The surface covered here is a patch on an anti-sigma factor antagonist from Actinomycetota, a protein of a family that helps regulate transcription by binding anti-sigma factors. Every complex below is a computed model, and each verdict on binding comes from judging the interface in that model; nothing has been measured.

Target sequence: MKRACDANITLVTADKHLRIDLRTEQDRVVLALHGELDLVGAPLLQSEIESAPVEAAPLIVLDLEDLQFIDSSGLRVILSTHERARERGQGFALTRGSHQVQRLLSIAGVSGHLQILGSPDELLAPGQKG

Starting binder, 89 residues: PPSISDEELIRILEELKRSVRRFPIDIQKINRVVAYTEDDEVAAVLLKYLLAAHKIVDIGPSDPEAARRIAEELAREIDKVLEKLRRRQ

The predicted pose of the binder on its target:
């Protein structure tokens, strides 16, 4: 008889770590994230970020509303996407995620540098890039 | 989730300072500390460490001076947090 899991916080195995729903709008591409953006999920997001619709878009929006969890691996992809978008003249914005996501962005010291939208369809003010 | 004591945070930060140019590190352990500690200054330096670790490994062969500067800055930031934690004891 063994007590394996109760001594520490144990992550229960997720059936699917990350699902990304991509939609293309006239002025933006929106990637809606569902699940966990961690070591396992981060490569999936990176692959979608490198896709032609995303590279062609004037504004990239990551919709974090349904994201359950993010860690440093996920944050690294978000930050590299922001940097690459700036280099390419693309806008980049996020929706507001859970409290856990917002806290992670705040303690990383980057929340003031990222454009945060109230919804993925929010219009940007003229002349602003995220 | 249980809180993480200042003594444990100090031990973790001391270990990371010694290994800032060397891996392996237990990335998942450090991510758990970031998620559960109530000390946002500790969480911030740990998160910065994790983000910088891949950068140091990636650029070290092609630009060892830049990698060294990143490691040295991180070590100084860890020292600032350690000083505050030790005074709080």
């Amino acid at each position: 008889m063994k007590r394996a899991c109760d001594a520490n916080i144990t992550l229960v195995t997720a059936d699917k770590h990350l699902r990304i729903d991509l939609r293309t709008e006239q002025d933006r591409v929106v990637l809606a994230l569902h699940g966990e953006l961690d070591l396992v999920g981060a490569p999936l997001l990176q692959s979608e970020i490198e896709s032609a619709p995303v590279e062609a878009a004037p504004l990239i929006v990551l919709d974090l509303e349904d994201l359950q969890f993010i860690d440093s691996s996920g944050l690294r992809v978000i930050l590299s996407t922001h940097e690459r978008a700036r280099e390419r003249g693309q806008g980049f914005a996020l929706t507001r995620g859970s409290h856990q996501v917002q806290r992670l962005l705040s303690i990383a010291g980057v929340s003031g540098h990222l454009q945060i939208l109230g919804s993925p369809d929010e219009l940007l003010a003229p002349g602003q890039k995220g | 989730p249980p809180s993480i004591s200042d003594e444990e945070l100090i031990r973790i930060l001391e270990e990371l300072k010694r290994s800032v140019r060397r891996f392996p590190i237990d990335i998942q352990k450090i991510n758990r500390v970031v998620a559960y500690t109530e000390d946002d200054e500790v969480a911030a330096v740990l998160l910065k460490y994790l983000l910088a670790a891949h950068k140091i490994v990636d650029i070290g062969p092609s630009d060892p001076e830049a990698a060294r500067r990143i490691a040295e800055e991180l070590a100084r930031e860890i020292d600032k947090v350690l000083e505050k934690l030790r005074r709080r004891q």

The patch is mostly helical. Its middle is greasy, built from the target's Leu75, Leu104, Ile107 and Ala108, with Leu79 and the loop residues Leu39 and Phe69 further out. Around this lie polar and charged groups: the target's Asp71, Ser72, Ser73, Arg76 and Arg103. An effective binder therefore has to fill a hydrophobic groove and also satisfy a polar rim.

The starting binder does this mainly with its third helix. Its Leu47 sits against the greasy centre, Leu50 and Leu51 lie alongside, Asp40 forms a salt bridge with the target's Arg103, and His54 hydrogen-bonds to the target's Arg76. From the second helix, Asn31 reaches the target's Asp71 and Ser72. Each step below swaps one or more residues in the template, the best design so far.

## Step 1: Leu47Thr and Gly60Asn

The swaps are Leu47Thr, in helix 3, and Gly60Asn, in a loop. The pair is predicted to be harmful, and the template stays as it is. Leu47 packs against the target's Ser72, Leu75, Leu104, Ile107 and Ala108; Thr47 keeps only faint contact with the last four. Residue 60 has no steady contact either way. A likely reason is that threonine is too small and too polar to fill this greasy spot.

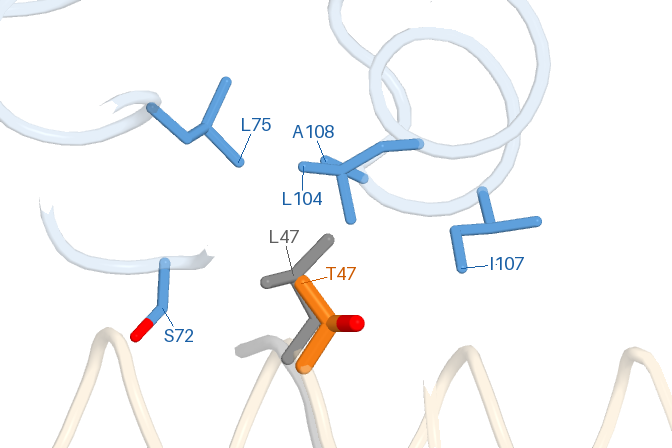
Leu47Thr, with the old side chain in gray, the new one in orange and the target's Ser72, Leu75, Leu104, Ile107 and Ala108 in blue. Only one of the repeated predictions is pictured each time, with dashes for its possible hydrogen bonds; only those that persist from model to model count as bonds in the text.

## Step 2: Asn31Asp, Val34Ile and Lys55Tyr

Two swaps fall in helix 2, Asn31Asp and Val34Ile, and one in helix 3, Lys55Tyr. Together they improve the modelled interface, and all three enter the template. Asn31 hydrogen-bonds to the target's Asp71 and Ser72. Asp31 keeps the bonds to Ser72, including one to its backbone, but now places a negative charge near the negative Asp71. Residue 34 holds the target's Arg103 through its own backbone before and after, while residue 55 touches nothing steadily. The contacts don't account for the gain, and it can't be assigned to any one swap.

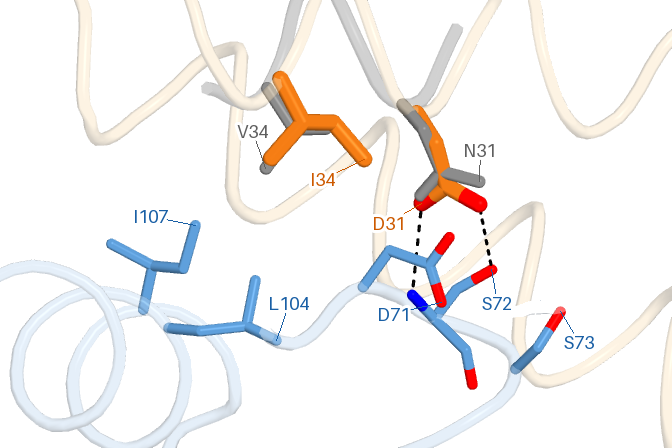
Asn31Asp and Val34Ile, drawn with the target's Asp71, Ser72, Ser73, Leu104 and Ile107.

## Step 3: Pro24Asn

This single swap, Pro24Asn, lies in a loop of the binder. It ranks higher than the template and is carried forward. Neither proline nor asparagine makes steady contact with the target, so the benefit can't come from a visible new interaction. An indirect effect through the loop's shape is possible, since proline is the more rigid residue.

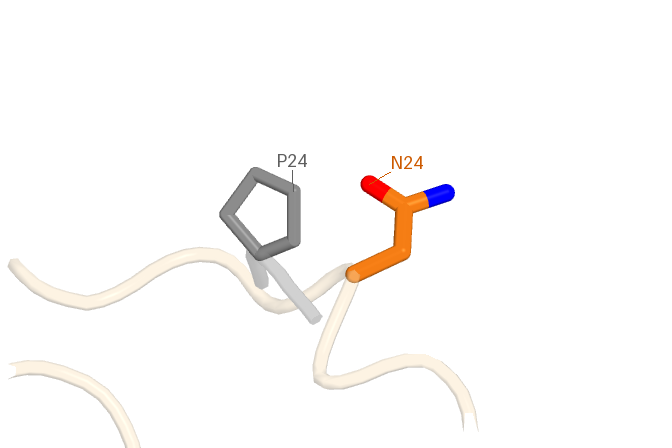
Pro24Asn, with no target residue close enough to be drawn.

## Step 4: Asn24Pro, Asp31Asn and Ile34Val

Three positions return to their starting residues: Asn24Pro, Asp31Asn and Ile34Val. Tyr55 remains. The set is predicted to weaken binding severely, so the template is kept. Asn31 regains its hydrogen bond to the target's Asp71 and still bonds to Ser72, and Val34 keeps the backbone bond to Arg103. On contacts alone, this looks no poorer than before. The result agrees with steps 2 and 3 in favoring the newer residues as a group, without showing which matters most.

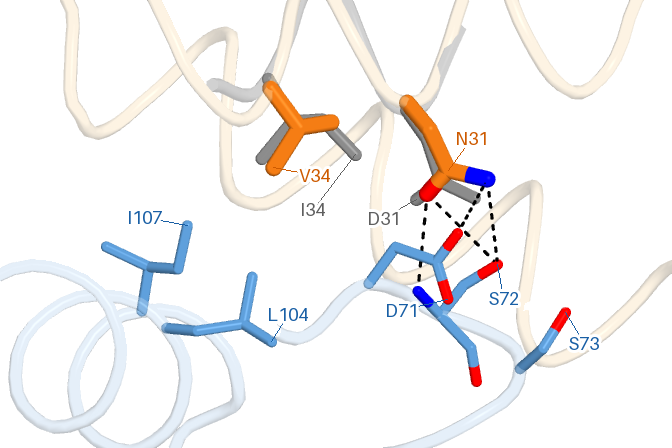
Asp31Asn and Ile34Val beside the target's Asp71, Ser72, Ser73, Leu104 and Ile107.

## Step 5: Asp31Ser and Leu51Ser

Serine replaces a residue in each of two helices: Asp31Ser in helix 2 and Leu51Ser in helix 3. The pair is strongly deleterious by prediction, and the template stands. Before the swaps, Asp31 bonds to the target's Ser72, and Leu51 packs on Leu75, Arg76 and Leu79. Afterward the model gives no trustworthy placement, so new contacts can't be read. Losing a greasy side chain at 51 probably hurts, though the two swaps aren't separated.

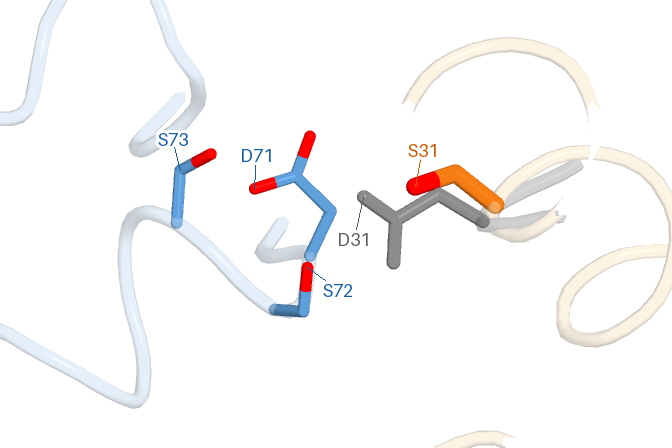
Asp31Ser, laid onto the earlier design's pose, near the target's Asp71, Ser72 and Ser73.

## Step 6: Phe23Leu, Leu51Met and His54Phe

Here Phe23Leu changes a loop, while Leu51Met and His54Phe change helix 3. The trio ranks lower than the template, which is retained. Position 23 makes no steady contact. Met51 holds the target's Arg76 and gains Ser72, but gives up Leu75 and Leu79. Phe54 still lies against Ser72, Ser73 and Arg76, yet loses the hydrogen bond that His54 makes to Ser72. That loss is a plausible cost, because phenylalanine's side chain can't form such a bond, but the share of each swap is unknown.

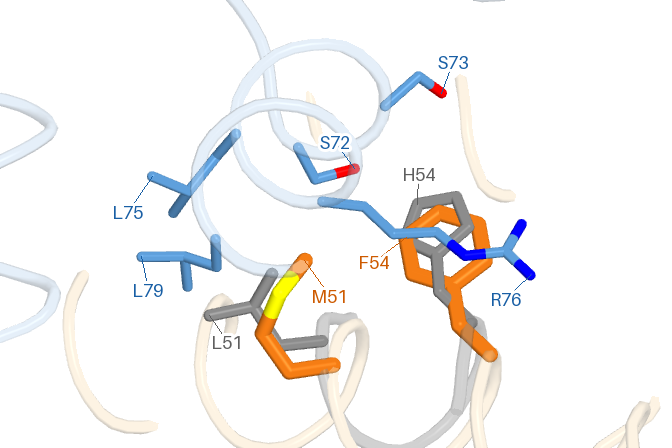
Leu51Met and His54Phe against the target's Ser72, Ser73, Leu75, Arg76 and Leu79.

## Step 7: Ile34Met

Ile34Met is a lone swap in helix 2. The modelled interface deteriorates sharply, and isoleucine stays in the template. Met34 packs on the target's Leu104, a contact Ile34 lacks, but the backbone hydrogen bond from residue 34 to Arg103 disappears. Nearby, contact with the target's Ile107 passes from the binder's Ala44 to Ala43. The extra greasy contact apparently doesn't repay the lost bond and the changed fit.

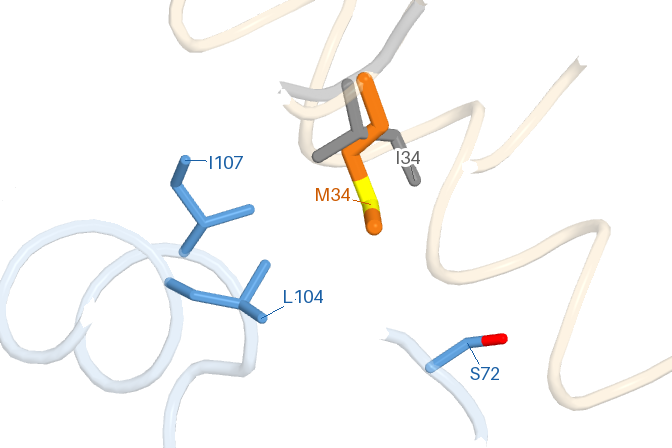
Ile34Met with the target's Ser72, Leu104 and Ile107.

## Step 8: Asp40Pro, Ala44Gly and Leu51Ala

All three swaps are in helix 3: Asp40Pro, Ala44Gly and Leu51Ala. Together they are predicted to be very harmful, and none is kept. In the template, Asp40 pairs with the target's Arg103 and packs on Ile107, Ala44 also meets Ile107, and Leu51 covers Leu75, Arg76 and Leu79. The changed binder has no reliable pose to compare. Proline and glycine both tend to disfavor helices, and proline can't supply the negative charge, so damage is unsurprising, though not traceable to one swap.

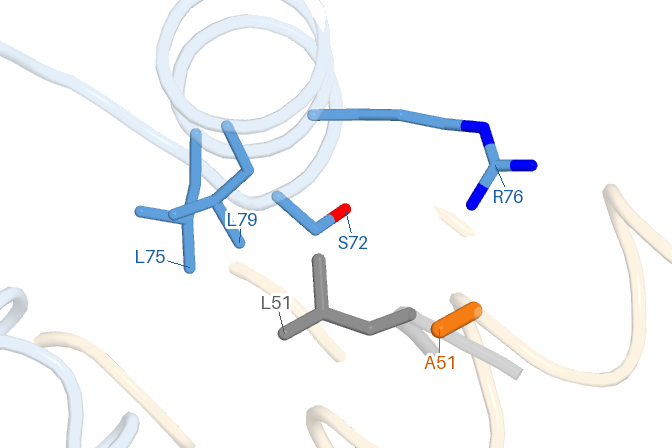
Leu51Ala, shown with the target's Ser72, Leu75, Arg76 and Leu79.

## Step 9: Asp40Glu and His54Lys

Helix 3 changes again, with Asp40Glu and His54Lys. The combination is expected to weaken binding, and the template is unchanged. Glu40 preserves the salt bridge to the target's Arg103 but not the packing on Ile107. Lys54 loses His54's bond to Ser72 and its packing, leaving a faint touch on Arg76. Elsewhere, the binder's Ala35 gains Phe69, while Ala44 loses Ile107 and Asp58 loses its salt bridge with Arg76. Lysine's positive charge beside Arg76 is a likely part of the problem.

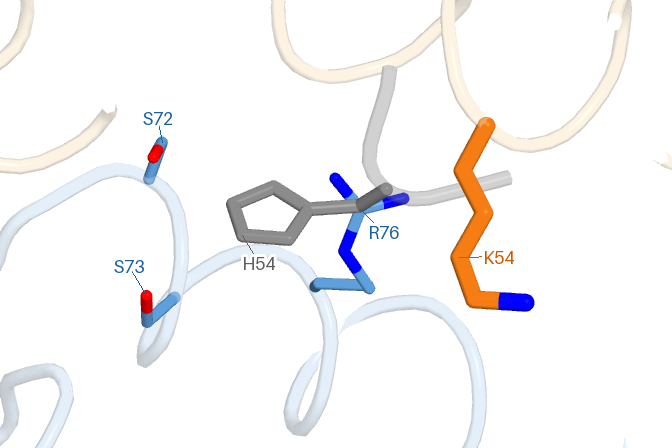
His54Lys near the target's Ser72, Ser73 and Arg76.

## Step 10: Leu50Ala

Leu50Ala trims one side chain in helix 3. It is predicted to be neutral, and the template keeps leucine. Leu50 packs on the target's Ser72, whereas Ala50 scarcely reaches it. Since the only partner is a small polar residue, the leucine probably contributes little there.

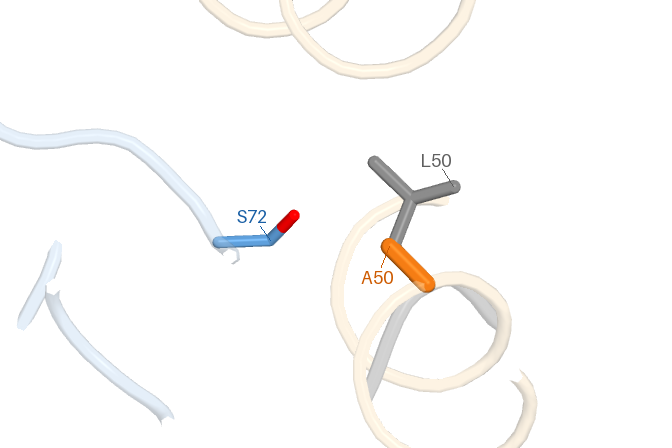
Leu50Ala beside the target's Ser72.

## Step 11: Leu47Lys and Leu51Phe

Two leucines of helix 3 are replaced, through Leu47Lys and Leu51Phe. The pair ranks far lower, and both leucines remain. Leu47 fills the groove formed by the target's Ser72, Leu75, Leu104, Ile107 and Ala108, and Leu51 packs on Leu75, Arg76 and Leu79. No dependable pose emerges after the change. A charged lysine is a poor match for so greasy a site, although Phe51 may share the blame.

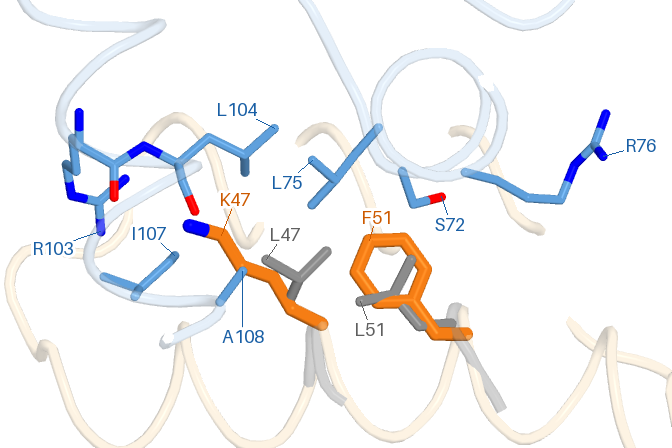
Leu47Lys and Leu51Phe, laid onto the earlier design's pose, with target residues including Leu75, Leu104, Ile107 and Ala108.

## Step 12: His54Tyr

His54Tyr is tested by itself in helix 3. The predicted effect is negligible, so histidine stays. Tyr54 packs on the same target residues, Ser72, Ser73 and Arg76, and hydrogen-bonds to both serines where His54 bonds only to Ser72. Tyrosine is aromatic and can also hydrogen-bond, which may be why it substitutes so smoothly.

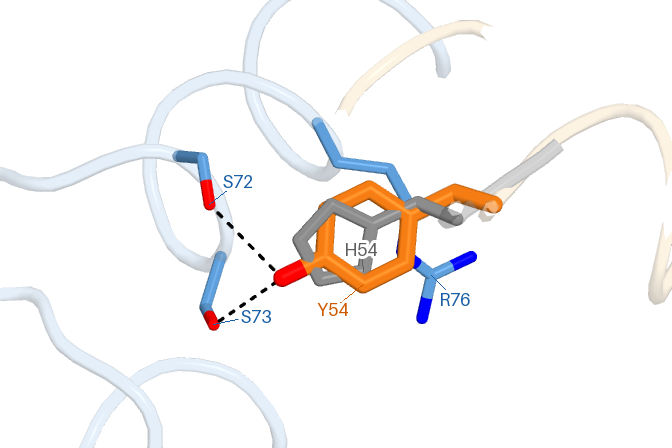
His54Tyr with the target's Ser72, Ser73 and Arg76.

## Step 13: Arg22Glu and Ala67Ile

Arg22Glu lies in helix 1 and Ala67Ile in helix 4. The pair is predicted to be beneficial, and both swaps join the template. None of the four residues involved, old or new, makes steady contact with the target. The contacts therefore offer no explanation, and the gain can't be divided between the two.

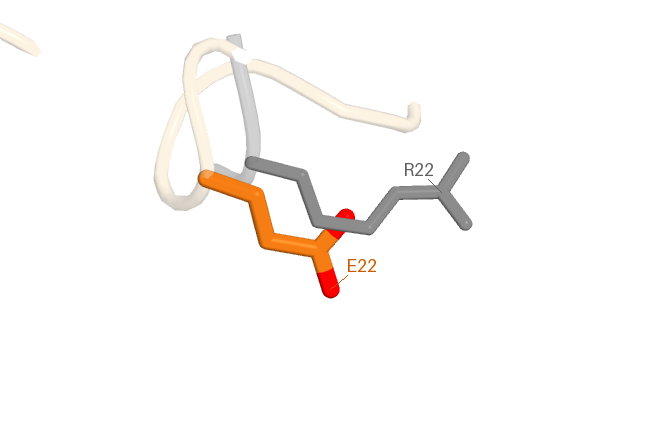
Arg22Glu, with no target residue close enough to be drawn.

## Step 14: Ala44Phe

Ala44Phe puts a large aromatic ring in helix 3. It is predicted to weaken binding, so alanine is kept. Both Ala44 and Phe44 pack on the target's Ile107, and the binder's Ala43 gains contact with it as well. More contact doesn't help here; the ring may simply be too bulky for a close approach.

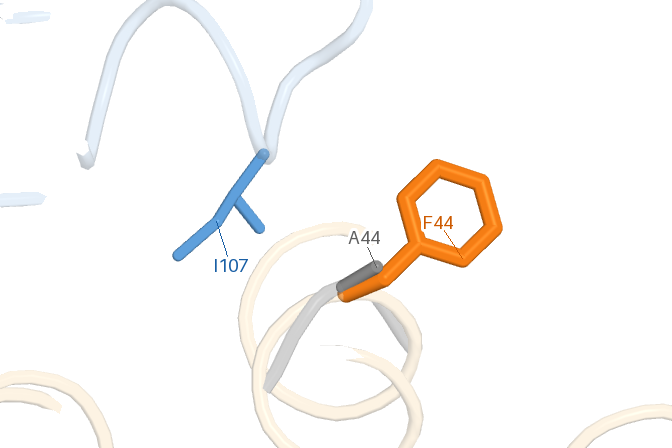
Ala44Phe against the target's Ile107.

## Step 15: Ala43Pro, Ala44Met and Leu47Val

Three swaps share helix 3: Ala43Pro, Ala44Met and Leu47Val. The modelled interface suffers badly, and the template holds. Ala43 only grazes the target's Arg103 and Ile107, Ala44 packs on Ile107, and Leu47 occupies the greasy centre. The new pose is too uncertain to interpret. Proline within a helix is a reasonable suspect, but the bulkier Met44 and shorter Val47 can't be cleared.

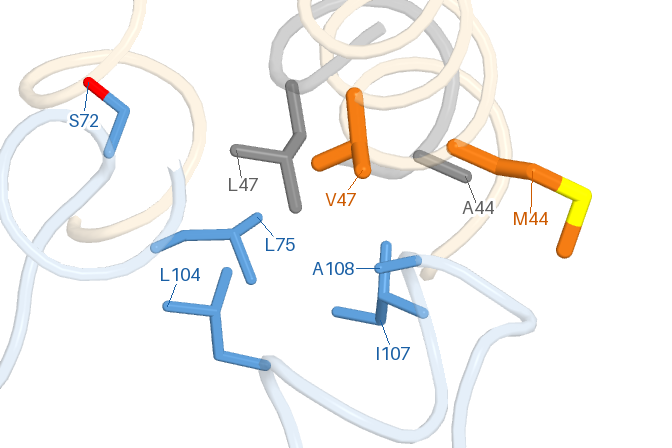
Ala44Met and Leu47Val near the target's Ser72, Leu75, Leu104, Ile107 and Ala108.

## Step 16: Gln89Leu

Gln89Leu alters the binder's last residue. The prediction is essentially unchanged, and glutamine remains. Neither side chain has a steady partner on the target, which fits the flat result.

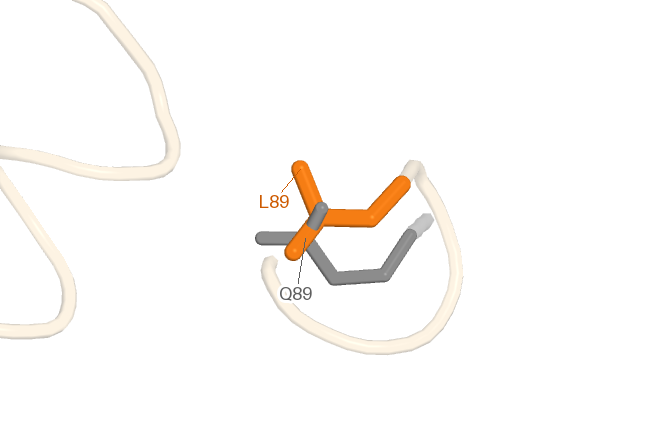
Gln89Leu, with no target residue close enough to be drawn.

## Step 17: Asp31Phe and Ala43Glu

Asp31Phe, in helix 2, is paired with Ala43Glu, in helix 3. Predicted binding becomes much weaker, and neither swap is adopted. Asp31 bonds to the target's Ser72, and Ala43 lightly touches Arg103 and Ile107. The altered complex can't be placed with confidence. Phenylalanine can't replace the aspartate's side-chain hydrogen bonds, which may explain part of the loss.

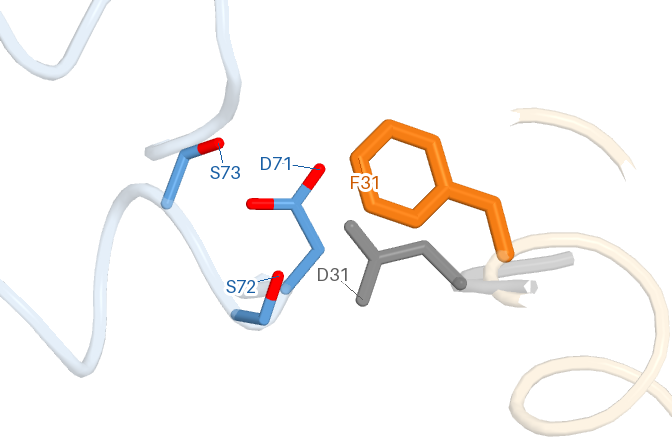
Asp31Phe, laid onto the earlier design's pose, by the target's Asp71, Ser72 and Ser73.

## Step 18: Pro61Leu

Pro61Leu is a single loop swap. It is predicted to be harmless but brings no gain, so proline stays. Position 61 has no steady contact before or after, consistent with its small effect.

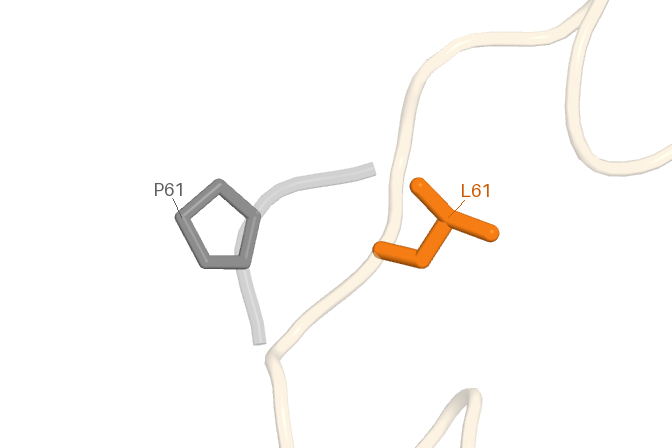
Pro61Leu, with the old binder laid onto the new pose and no target residue close enough to be drawn.

## Step 19: Gln28Arg, Leu47Phe and Asp58Thr

Gln28Arg is in helix 2, while Leu47Phe and Asp58Thr are in helix 3. The set is highly deleterious in the prediction, and the template is kept. Gln28 packs on the target's Leu39, but Arg28 only brushes Asp38. Phe47 retains Ser72, Leu75 and Ala108 and loses Leu104 and Ile107. Thr58 drops the salt bridge to Arg76. The whole pose also shifts, loosening other helix 3 contacts. Phenylalanine's different size and shape may disturb the groove, but the three effects are entangled.

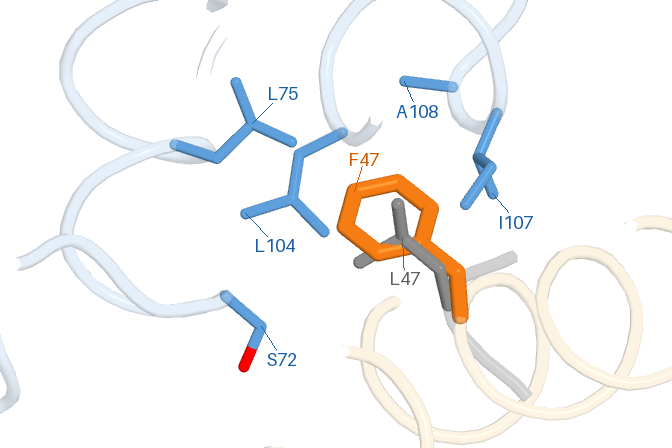
Leu47Phe with the target's Ser72, Leu75, Leu104, Ile107 and Ala108.

## The resulting design

The overall best is the template formed at step 13. It carries Arg22Glu, Pro24Asn, Asn31Asp, Val34Ile, Lys55Tyr and Ala67Ile, and ranks far higher than the starting binder in the predictions.

Final binder: PPSISDEELIRILEELKRSVREFNIDIQKIDRVIAYTEDDEVAAVLLKYLLAAHYIVDIGPSDPEAIRRIAEELAREIDKVLEKLRRRQ

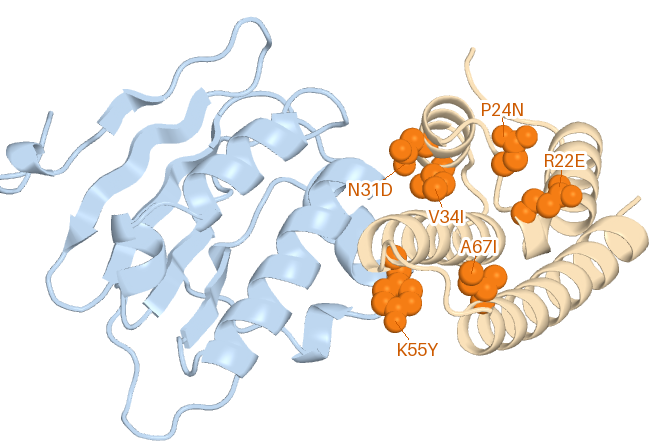
The whole final complex, with the target in pale blue, the binder in pale orange and the side chains that differ from the start as orange spheres.

## What this target wants from a binder

The predictions favor a leucine at binder position 47, facing the target's Leu75, Leu104, Ile107 and Ala108. Threonine, lysine, valine and phenylalanine all accompany losses there, though always alongside other swaps. Leucine at 51 is likewise favored over serine, methionine, alanine and phenylalanine, with the same caution. Leucine at 50 looks dispensable, since alanine alone does as well.

At the rim, position 54 suits an aromatic side chain that can hydrogen-bond: histidine and tyrosine rank alike, while phenylalanine and lysine appear only in weaker combinations. Position 40 favors aspartate, whose negative charge meets the target's Arg103. Position 31 favors aspartate over asparagine, serine or phenylalanine, but only in grouped swaps and despite the nearby target Asp71. Isoleucine at 34 is clearly preferred to methionine, and probably to valine.

Small alanines suit positions 43 and 44, where the target's Ile107 comes close; phenylalanine at 44 is unfavorable even alone. It also seems wise to avoid proline inside helix 3 and to keep Gln28 and Asp58, though neither was tested separately. Finally, residues away from the interface deserve attention: Pro24Asn helps by itself, and Arg22Glu with Ala67Ile helps as a pair, for reasons the contacts don't reveal.